# Designing a nanobody against a bacterial CheW-like domain-containing protein

Target sequence: MANNISVVEDGKKQFIVVKIGSEQYGIDISYVDNIVRMQKITRVPKAQTYFKGIINLRGEIVPVMSIRTRMDLEPDVFTDVTRIIILKLEEHGVLGLIVDEVKEVVTLGPDEIDKVAYDARNSKSNFINGVGKHGEELISLFDTNSIIDESESV

Starting nanobody: QVQLQESGGGLEQPGGSLRLSCATSGVNLDDVFIGWYRQAPGKQRELVATFAIDGEVIYADFVEGRFTISRDNAKNTVYLQMNGLRPEDTAVYYCHALRISPRGVSWRHYWGQGTQVTVSS

Predicted structure:
């Protein structure tokens, strides 16, 4: 059984670079199952506002979340480049994340990643765990597990 | 604890009918997506039909009006009426529930053990 195997050469990791609002984020490709276009979303009443609903993805019901709303950013503006990133989360199955655009895949070595400590003064730090250096650009590295807060499912 | 128990599968001829039942416990049917998936040998499990939380029904395209999902909340039971059966409908049919937490960031899929439907060729 293949499990979370990414391309690992000399300690390098691969990230899908996405646009969320005005900033770019890297999502560890080992969590990514697929990237799909926007499609009809069936609403989920009474759920948190960042749960937009569910989609039927090739015979599977997949819950879909707005990452903008999850991060308390401006409301979604859907365009023809808006995408849903399908994440495979070991204990929860699959989750779709709505992102504004998928830009590219980058490979970063350990020397190109700086760890980011939590900073209560920066609300966005709750969702990132590193900063990647790609050429002259900085890419905030998304903490995929921060999306899931099991403490609220008492 | 959520439990889903299917029944009603069997052997049928092309064009025939079957009615599947799913007895549920540990869940309020108004709080989940509840319905049916199927899995044919060598294929991935696929949605057949489900109730959304507001009662809207979602059918897979291959159903083509032949199947009808229904439920009886007083009996905590969900049904799939299958008409116009075809050999390609041969599969294990699973009852399925999806709960999305109203207070947090979590969701959970629940599956029954499945009931075999076989349509002779």
């Amino acid at each position: 059984m293949a499990n979370n195997i990414s391309v690992v050469e000399d300690g390098k990791k691969q990230f899908i670079v996405v646009k969320i609002g005005s900033e770019q984020y890297g999502i560890d490709i080992s969590y990514v199952d697929n990237i799909v276009r926007m499609q009809k979303i069936t609403r989920v009443p009474k759920a948190q506002t960042y749960f937009k609903g569910i989609i039927n993805l090739r015979g599977e019901i997949v819950p879909v979340m707005s990452i903008r709303t999850r991060m308390d950013l401006e409301p979604d503006v859907f365009t023809d480049v808006t995408r849903i990133i399908i994440l495979k989360l070991e204990e929860h199955g699959v989750l779709g994340l709505i992102v504004d655009e998928v830009k590219e895949v980058v490979t970063l070595g350990p020397d190109e990643i700086d760890k980011v400590a939590y900073d209560a003064r920066n609300s966005k730090s709750n969702f990132i765990n590193g900063v990647g250096k790609h050429g002259e650009e900085l890419i905030s590295l998304f903490d995929t597990n921060s999306i899931i807060d099991e403490s609220e499912s008492v | 604890q959520v439990q889903l128990q299917e029944s009603g599968g069997g052997l049928e001829q092309p064009g025939g009918s079957l009615r599947l039942s799913c007895a549920t416990s540990g869940v309020n049917l108004d709080d989940v997506f509840i319905g049916w998936y199927r899995q044919a040998p060598g294929k991935q499990r696929e949605l057949v039909a489900t109730f959304a939380i507001d009662g809207e029904v979602i059918y897979a395209d291959f159903v083509e009006g032949r199947f009808t999902i229904s439920r009886d909340n007083a009996k905590n039971t969900v049904y799939l009426q299958m008409n116009g059966l075809r050999p390609e409908d041969t599969a294990v049919y699973y009852c399925h529930a999806l709960r999305i937490s109203p207070r947090g960031v979590s969701w959970r899929h629940y599956w029954g053990q499945g009931t075999q439907v076989t349509v002779s060729s």

The nanobody's CDR3 meets a largely hydrophobic patch that includes target Y50, F51, L95 and I148, while its CDR1, CDR2 and framework cover target T42, V44, P45 and I61. Numbering is sequential along each chain, not by an antibody scheme.

Every structure and every shift in binding described here comes from computation, not experiment. Each variant mutates the incumbent, the best nanobody so far, and is compared with it.

## 1. What does S101→W + P102→W do?

The pair is predicted to be damaging. In CDR3, S101 grazes target A47 and E152, and the P102 backbone hydrogen-bonds to target Q48. The variant cannot be placed reliably, perhaps because adjacent tryptophans crowd the loop.

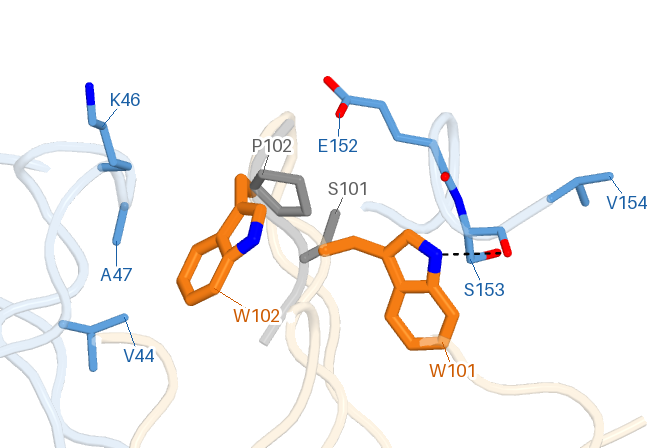
S101→W + P102→W near target K46, A47 and E152, with old side chains gray, new ones orange and target residues blue. Only one of the repeated predictions is pictured each time, with dashes for its possible hydrogen bonds; some don't hold up in repeat predictions, and the text doesn't count them.

## 2. How does R103→G + V105→F fare?

The calculation disfavors it. In CDR3, R103 makes a backbone hydrogen bond to target Q48, and V105 nestles among target Y50, F51, R70, I147 and I148. No dependable pose emerges; glycine may loosen the loop, or phenylalanine may overfill the pocket.

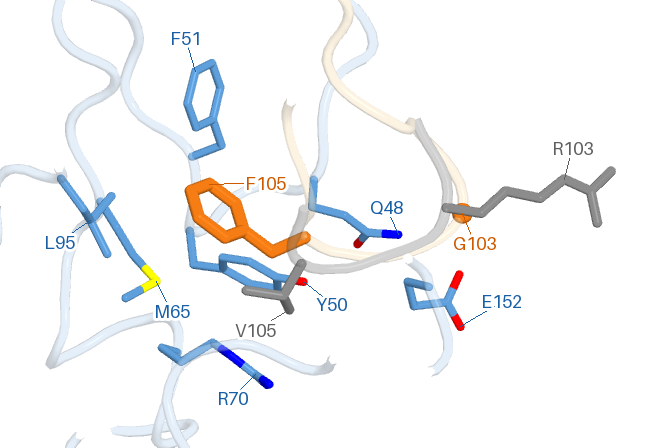
R103→G + V105→F with target Q48, Y50, F51 and R70.

## 3. What about T50→S + P102→E?

These mutations are expected to hurt, and the pose becomes uncertain. Serine lacks a methyl group that may help CDR2's T50 rest against target I61, while glutamate removes proline's restraint on CDR3. Either could be responsible.

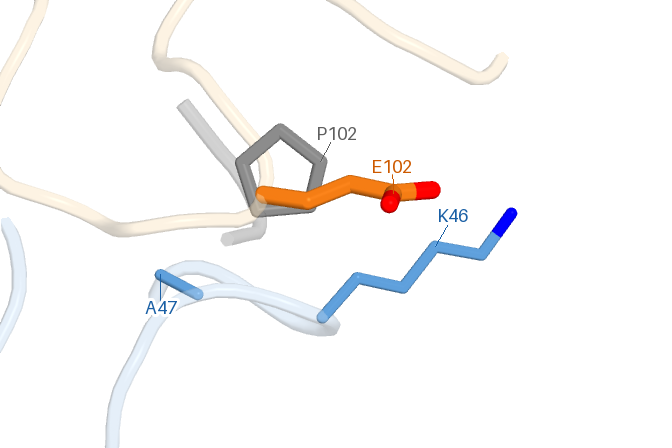
P102→E beside target K46 and A47.

## 4. What follows from V105→I + S106→I?

Binding is predicted to diminish. V105 already occupies its pocket, while neighboring S106 only brushes target F51 and S153. With no trustworthy pose, crowding by the larger side chains is only a guess.

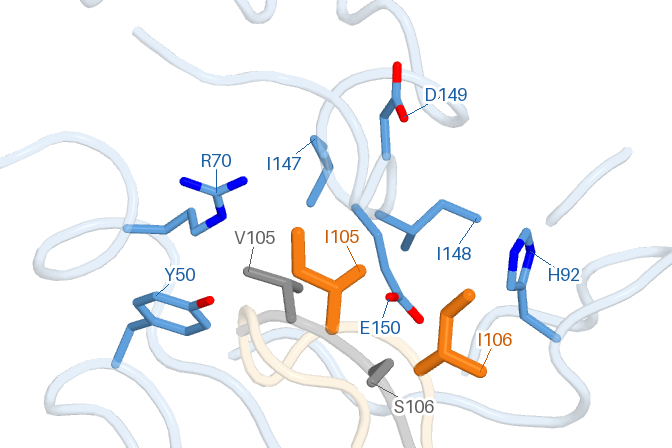
V105→I + S106→I with target Y50, H92, I148 and E150.

## 5. Does S101→Y change anything?

It is predicted to be tolerated, with little net effect. Tyrosine reaches target S153, and nanobody P102 gains a backbone-to-backbone hydrogen bond with target Q48. The incumbent stays.

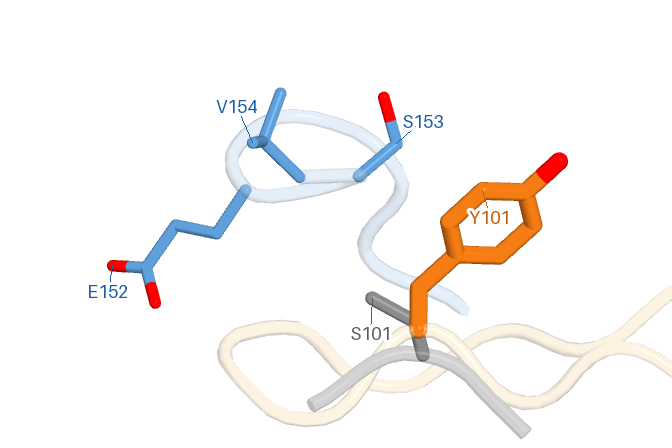
S101→Y beside target E152, S153 and V154.

## 6. How does I53→R compare?

This CDR2 mutation is disfavored by the calculation and leaves no credible pose. I53 lies against target P45, a nonpolar contact that probably suits isoleucine better than a long, charged arginine.

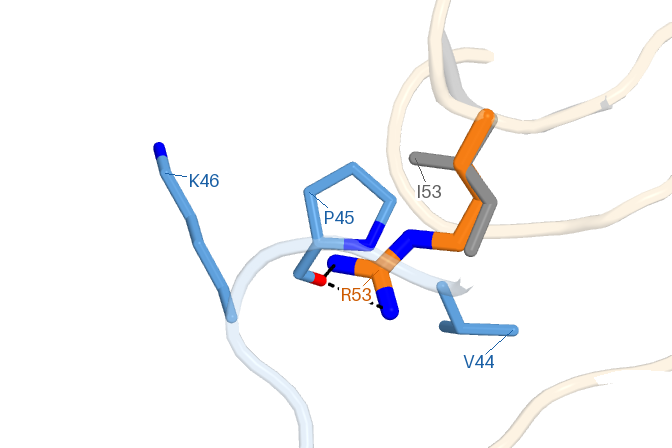
I53→R beside target V44, P45 and K46.

## 7. What comes of P102→R + G104→R?

The pair is predicted to be advantageous and joins the incumbent. G104 made only glancing contacts, whereas R104 lies along target E150 and hydrogen-bonds to its backbone. V105 also gains contact with target D149. R102 keeps the backbone bond to target Q48 but brings positive charge near target K46. The target's acidic tail plausibly welcomes arginine, though the two mutations are not separated here.

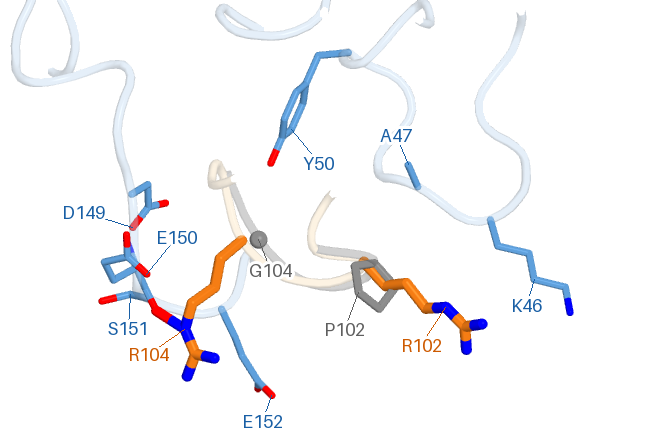
P102→R + G104→R with target K46, D149, E150 and E152.

## 8. What is the effect of D54→F + W107→V?

The calculation strongly disfavors it and finds no reliable pose. CDR2's D54 only skims target P45, but CDR3's W107 touches target F51, P63, L89, H92, L95 and I148 and hydrogen-bonds to the H92 backbone. Valine can neither span that surface nor donate that bond, making it the likelier culprit.

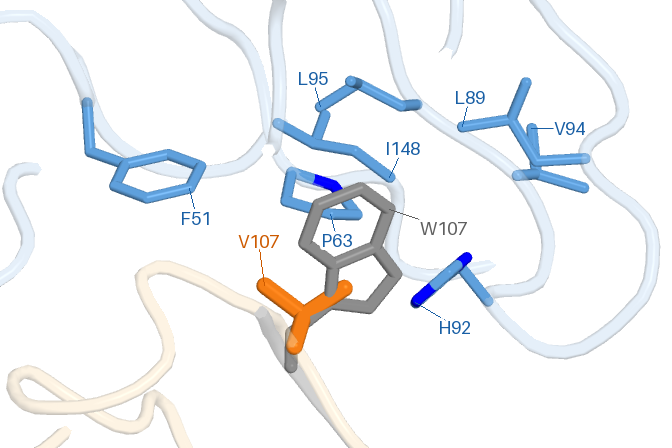
W107→V amid target F51, P63, L89, H92 and L95.

## 9. How does L98→I turn out?

It is expected to hurt badly, and the pose becomes doubtful. L98, in CDR3, has only marginal contact with target I54 and I61, which does not explain the loss. Branching nearer the backbone might disturb the loop's base.

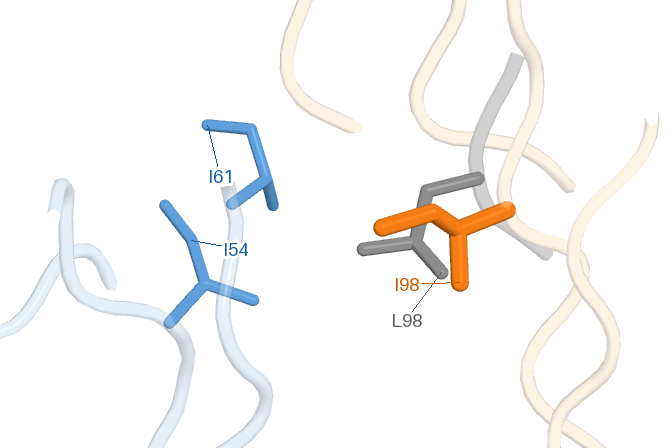
L98→I near target I54 and I61.

## 10. Does R102→P + S106→T matter?

The pair is predicted to be tolerated, with no clear gain, so the incumbent stands. Proline keeps the backbone bond to target Q48 without the like charge near target K46, and T106 hydrogen-bonds to target H92. Arginine thus seems dispensable at 102, unless the mutations offset each other.

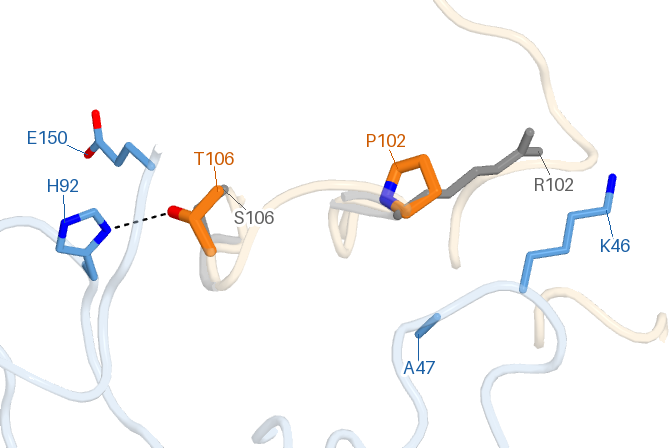
R102→P + S106→T with target K46, A47, H92 and E150.

## 11. What does S106→I do alone?

It is predicted to diminish binding. Isoleucine presses against target E150, which serine hardly reached, and R103 gains a backbone bond to target Q48. However, R104 loses its hold on target E150, and V105 its side-by-side packing with target D149. A bulkier nonpolar residue seems to displace the tail.

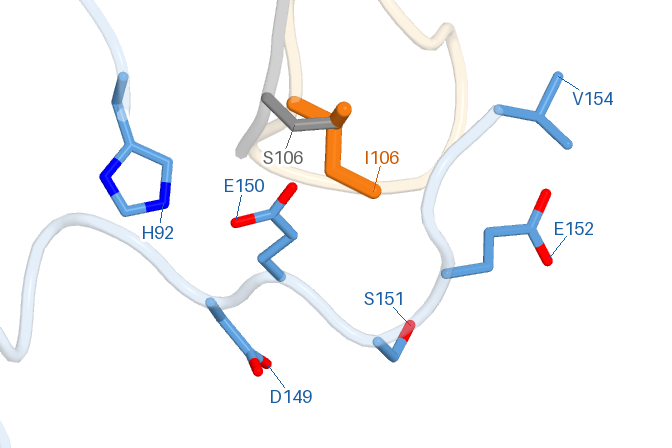
S106→I with target H92, D149 and E150.

## 12. What happens with R104→Q?

This mutation is predicted to be severely damaging, with no convincing pose. Glutamine can still form hydrogen bonds, but it is shorter and neutral. Arginine's reach and charge therefore probably matter beside target E150.

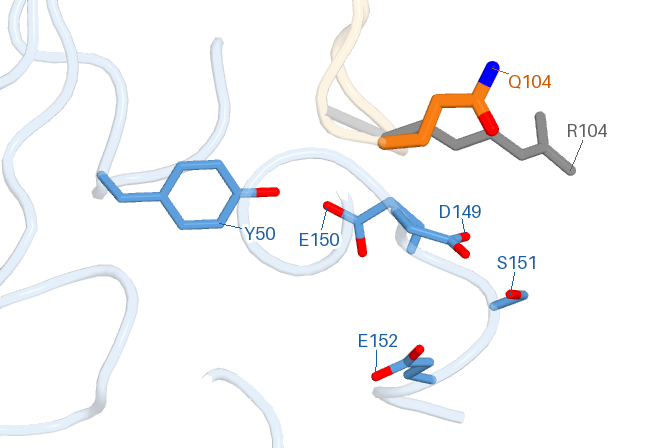
R104→Q beside target D149, E150 and E152.

## 13. Where does A52→F + V105→Y lead?

Predicted binding diminishes sharply, and the nanobody cannot be confidently positioned. CDR2's A52 just brushes target T42, while V105 fills its pocket and shares a backbone hydrogen bond with target D149. Either aromatic ring might be too large.

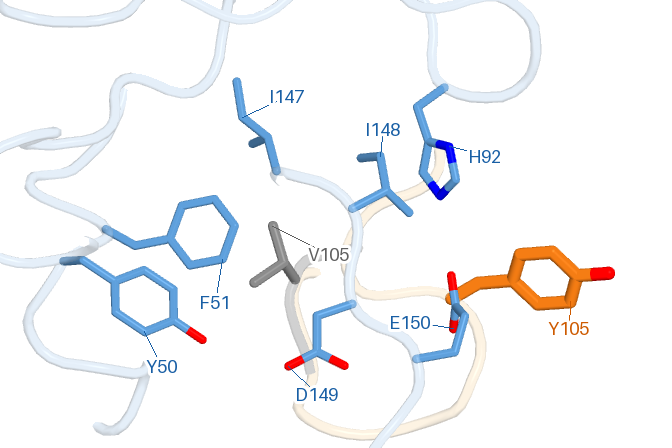
V105→Y laid onto the earlier design's pose, with target Y50, F51, I148 and D149.

## 14. How does N28→D + V105→F perform?

It is expected to hurt greatly, and the pose is unresolved. N28, in CDR1, has no consistent target contact, so suspicion falls on a phenylalanine replacing V105 beside target Y50 and I148. Every enlargement at 105 has fared worse, though always alongside another mutation.

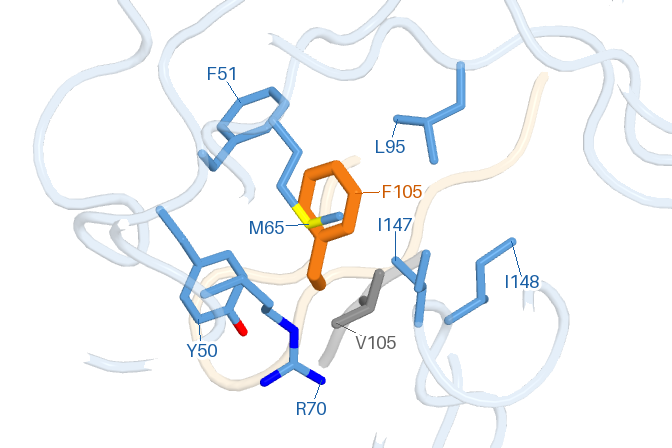
V105→F among target Y50, F51, R70 and I148.

## 15. What results from G55→T + S101→Y?

The calculation favors this pair, and both mutations are carried forward. Neither T55 in CDR2 nor Y101 in CDR3 touches the target consistently, so the effect may be indirect. R104 trades its bond to the target E150 backbone for a salt bridge with that residue. R103 gains a backbone bond with target S153 and R102 leans against target K46, while V105 loses target I148. S101→Y alone was neutral on an earlier incumbent, which does not settle the credit here.

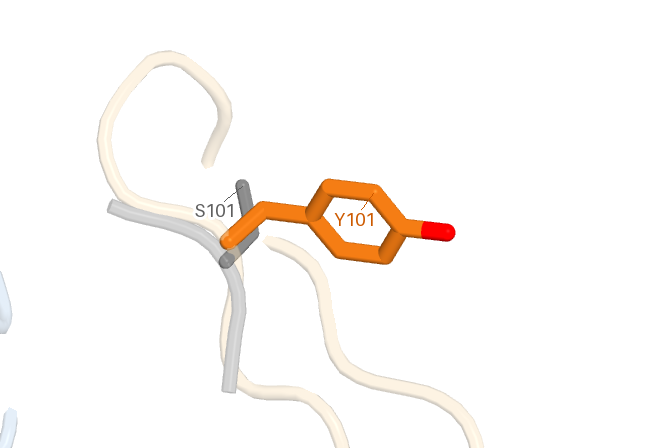
S101→Y, with no target residue close enough to draw.

## 16. What does E56→P bring?

It is predicted to boost binding and is kept. CDR2's E56 began with a salt bridge to target K40 but has no steady contact by now, and neither does proline. Elsewhere, nanobody F33 gains target T42, and H96 and L98 settle against target I61. Proline may stiffen CDR2 in a shape that seats the nanobody better.

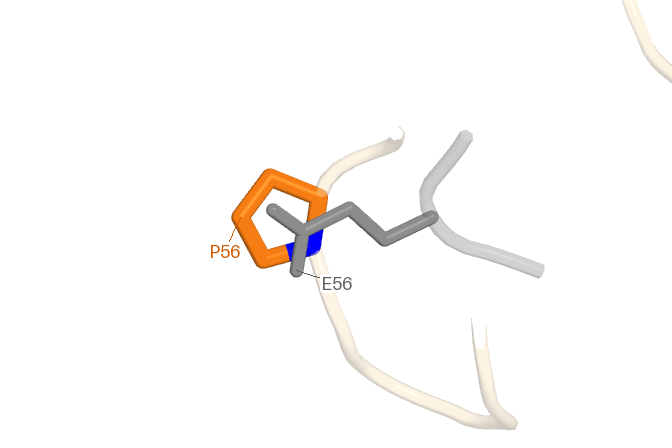
E56→P, with no target residue near enough to show.

## 17. What is the outcome of I58→G?

This CDR2 mutation is predicted to be highly damaging. Glycine gives up I58's contact with target T42. Nanobody V57, I53 and L98 pick up target T42, V44 and P63, respectively, but H96 and L98 leave target I61, and R104 loses a backbone bond to target Q48. Isoleucine appears to brace the wider interface.

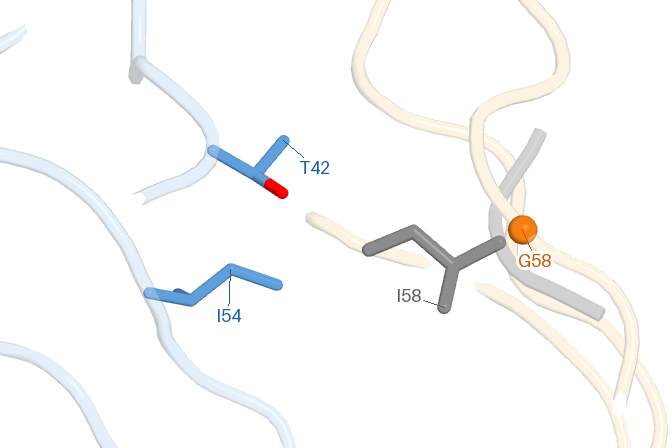
I58→G near target T42 and I54.

## The best design and what the target wants

Variant 16 is the best overall, carrying G55→T + E56→P + S101→Y + P102→R + G104→R. It is predicted to bind far better than the start, with a confidently modelled interface.

Final nanobody: QVQLQESGGGLEQPGGSLRLSCATSGVNLDDVFIGWYRQAPGKQRELVATFAIDTPVIYADFVEGRFTISRDNAKNTVYLQMNGLRPEDTAVYYCHALRIYRRRVSWRHYWGQGTQVTVSS

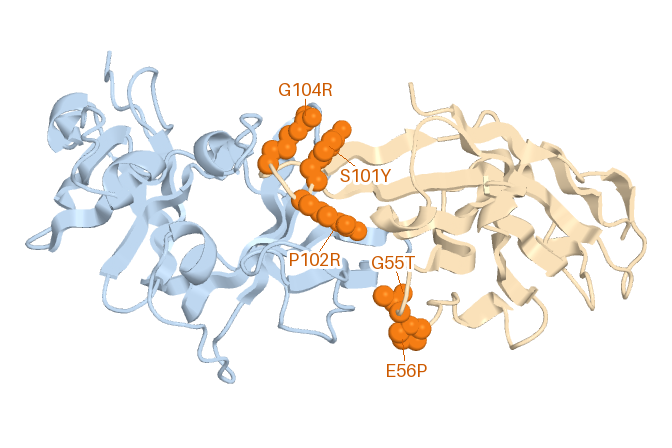
The final complex, with the target pale blue, the nanobody pale orange and side chains that differ from the start as orange spheres.

The predictions favor a hydrophobic core with a charged rim. In CDR3, keep a large aromatic at W107 against target P63, L89 and L95, and a compact V105 beside target Y50 and R70. Keep R104, which in the final model forms salt bridges with target E150 and E152; nanobody R108 also pairs with target E150. Position 106 suits a small hydroxyl side chain near target H92. Position 102 bonds to target Q48 through its backbone and appears to accept proline or arginine.

Across the rest of the site, the models favor nonpolar contact from I53 to target P45, I58 to target T42, and F33 and I100 to target V44. Framework Y37 and L47, together with T50, H96 and L98, surround target I61. Proline at 56 seems to help without touching the target.

The predictions argue against arginine at 53, glycine at 58, isoleucine at 98 or 106, and glutamine at 104. Enlarging V105 or shrinking W107 also looks unfavorable, though that evidence comes only from paired mutations.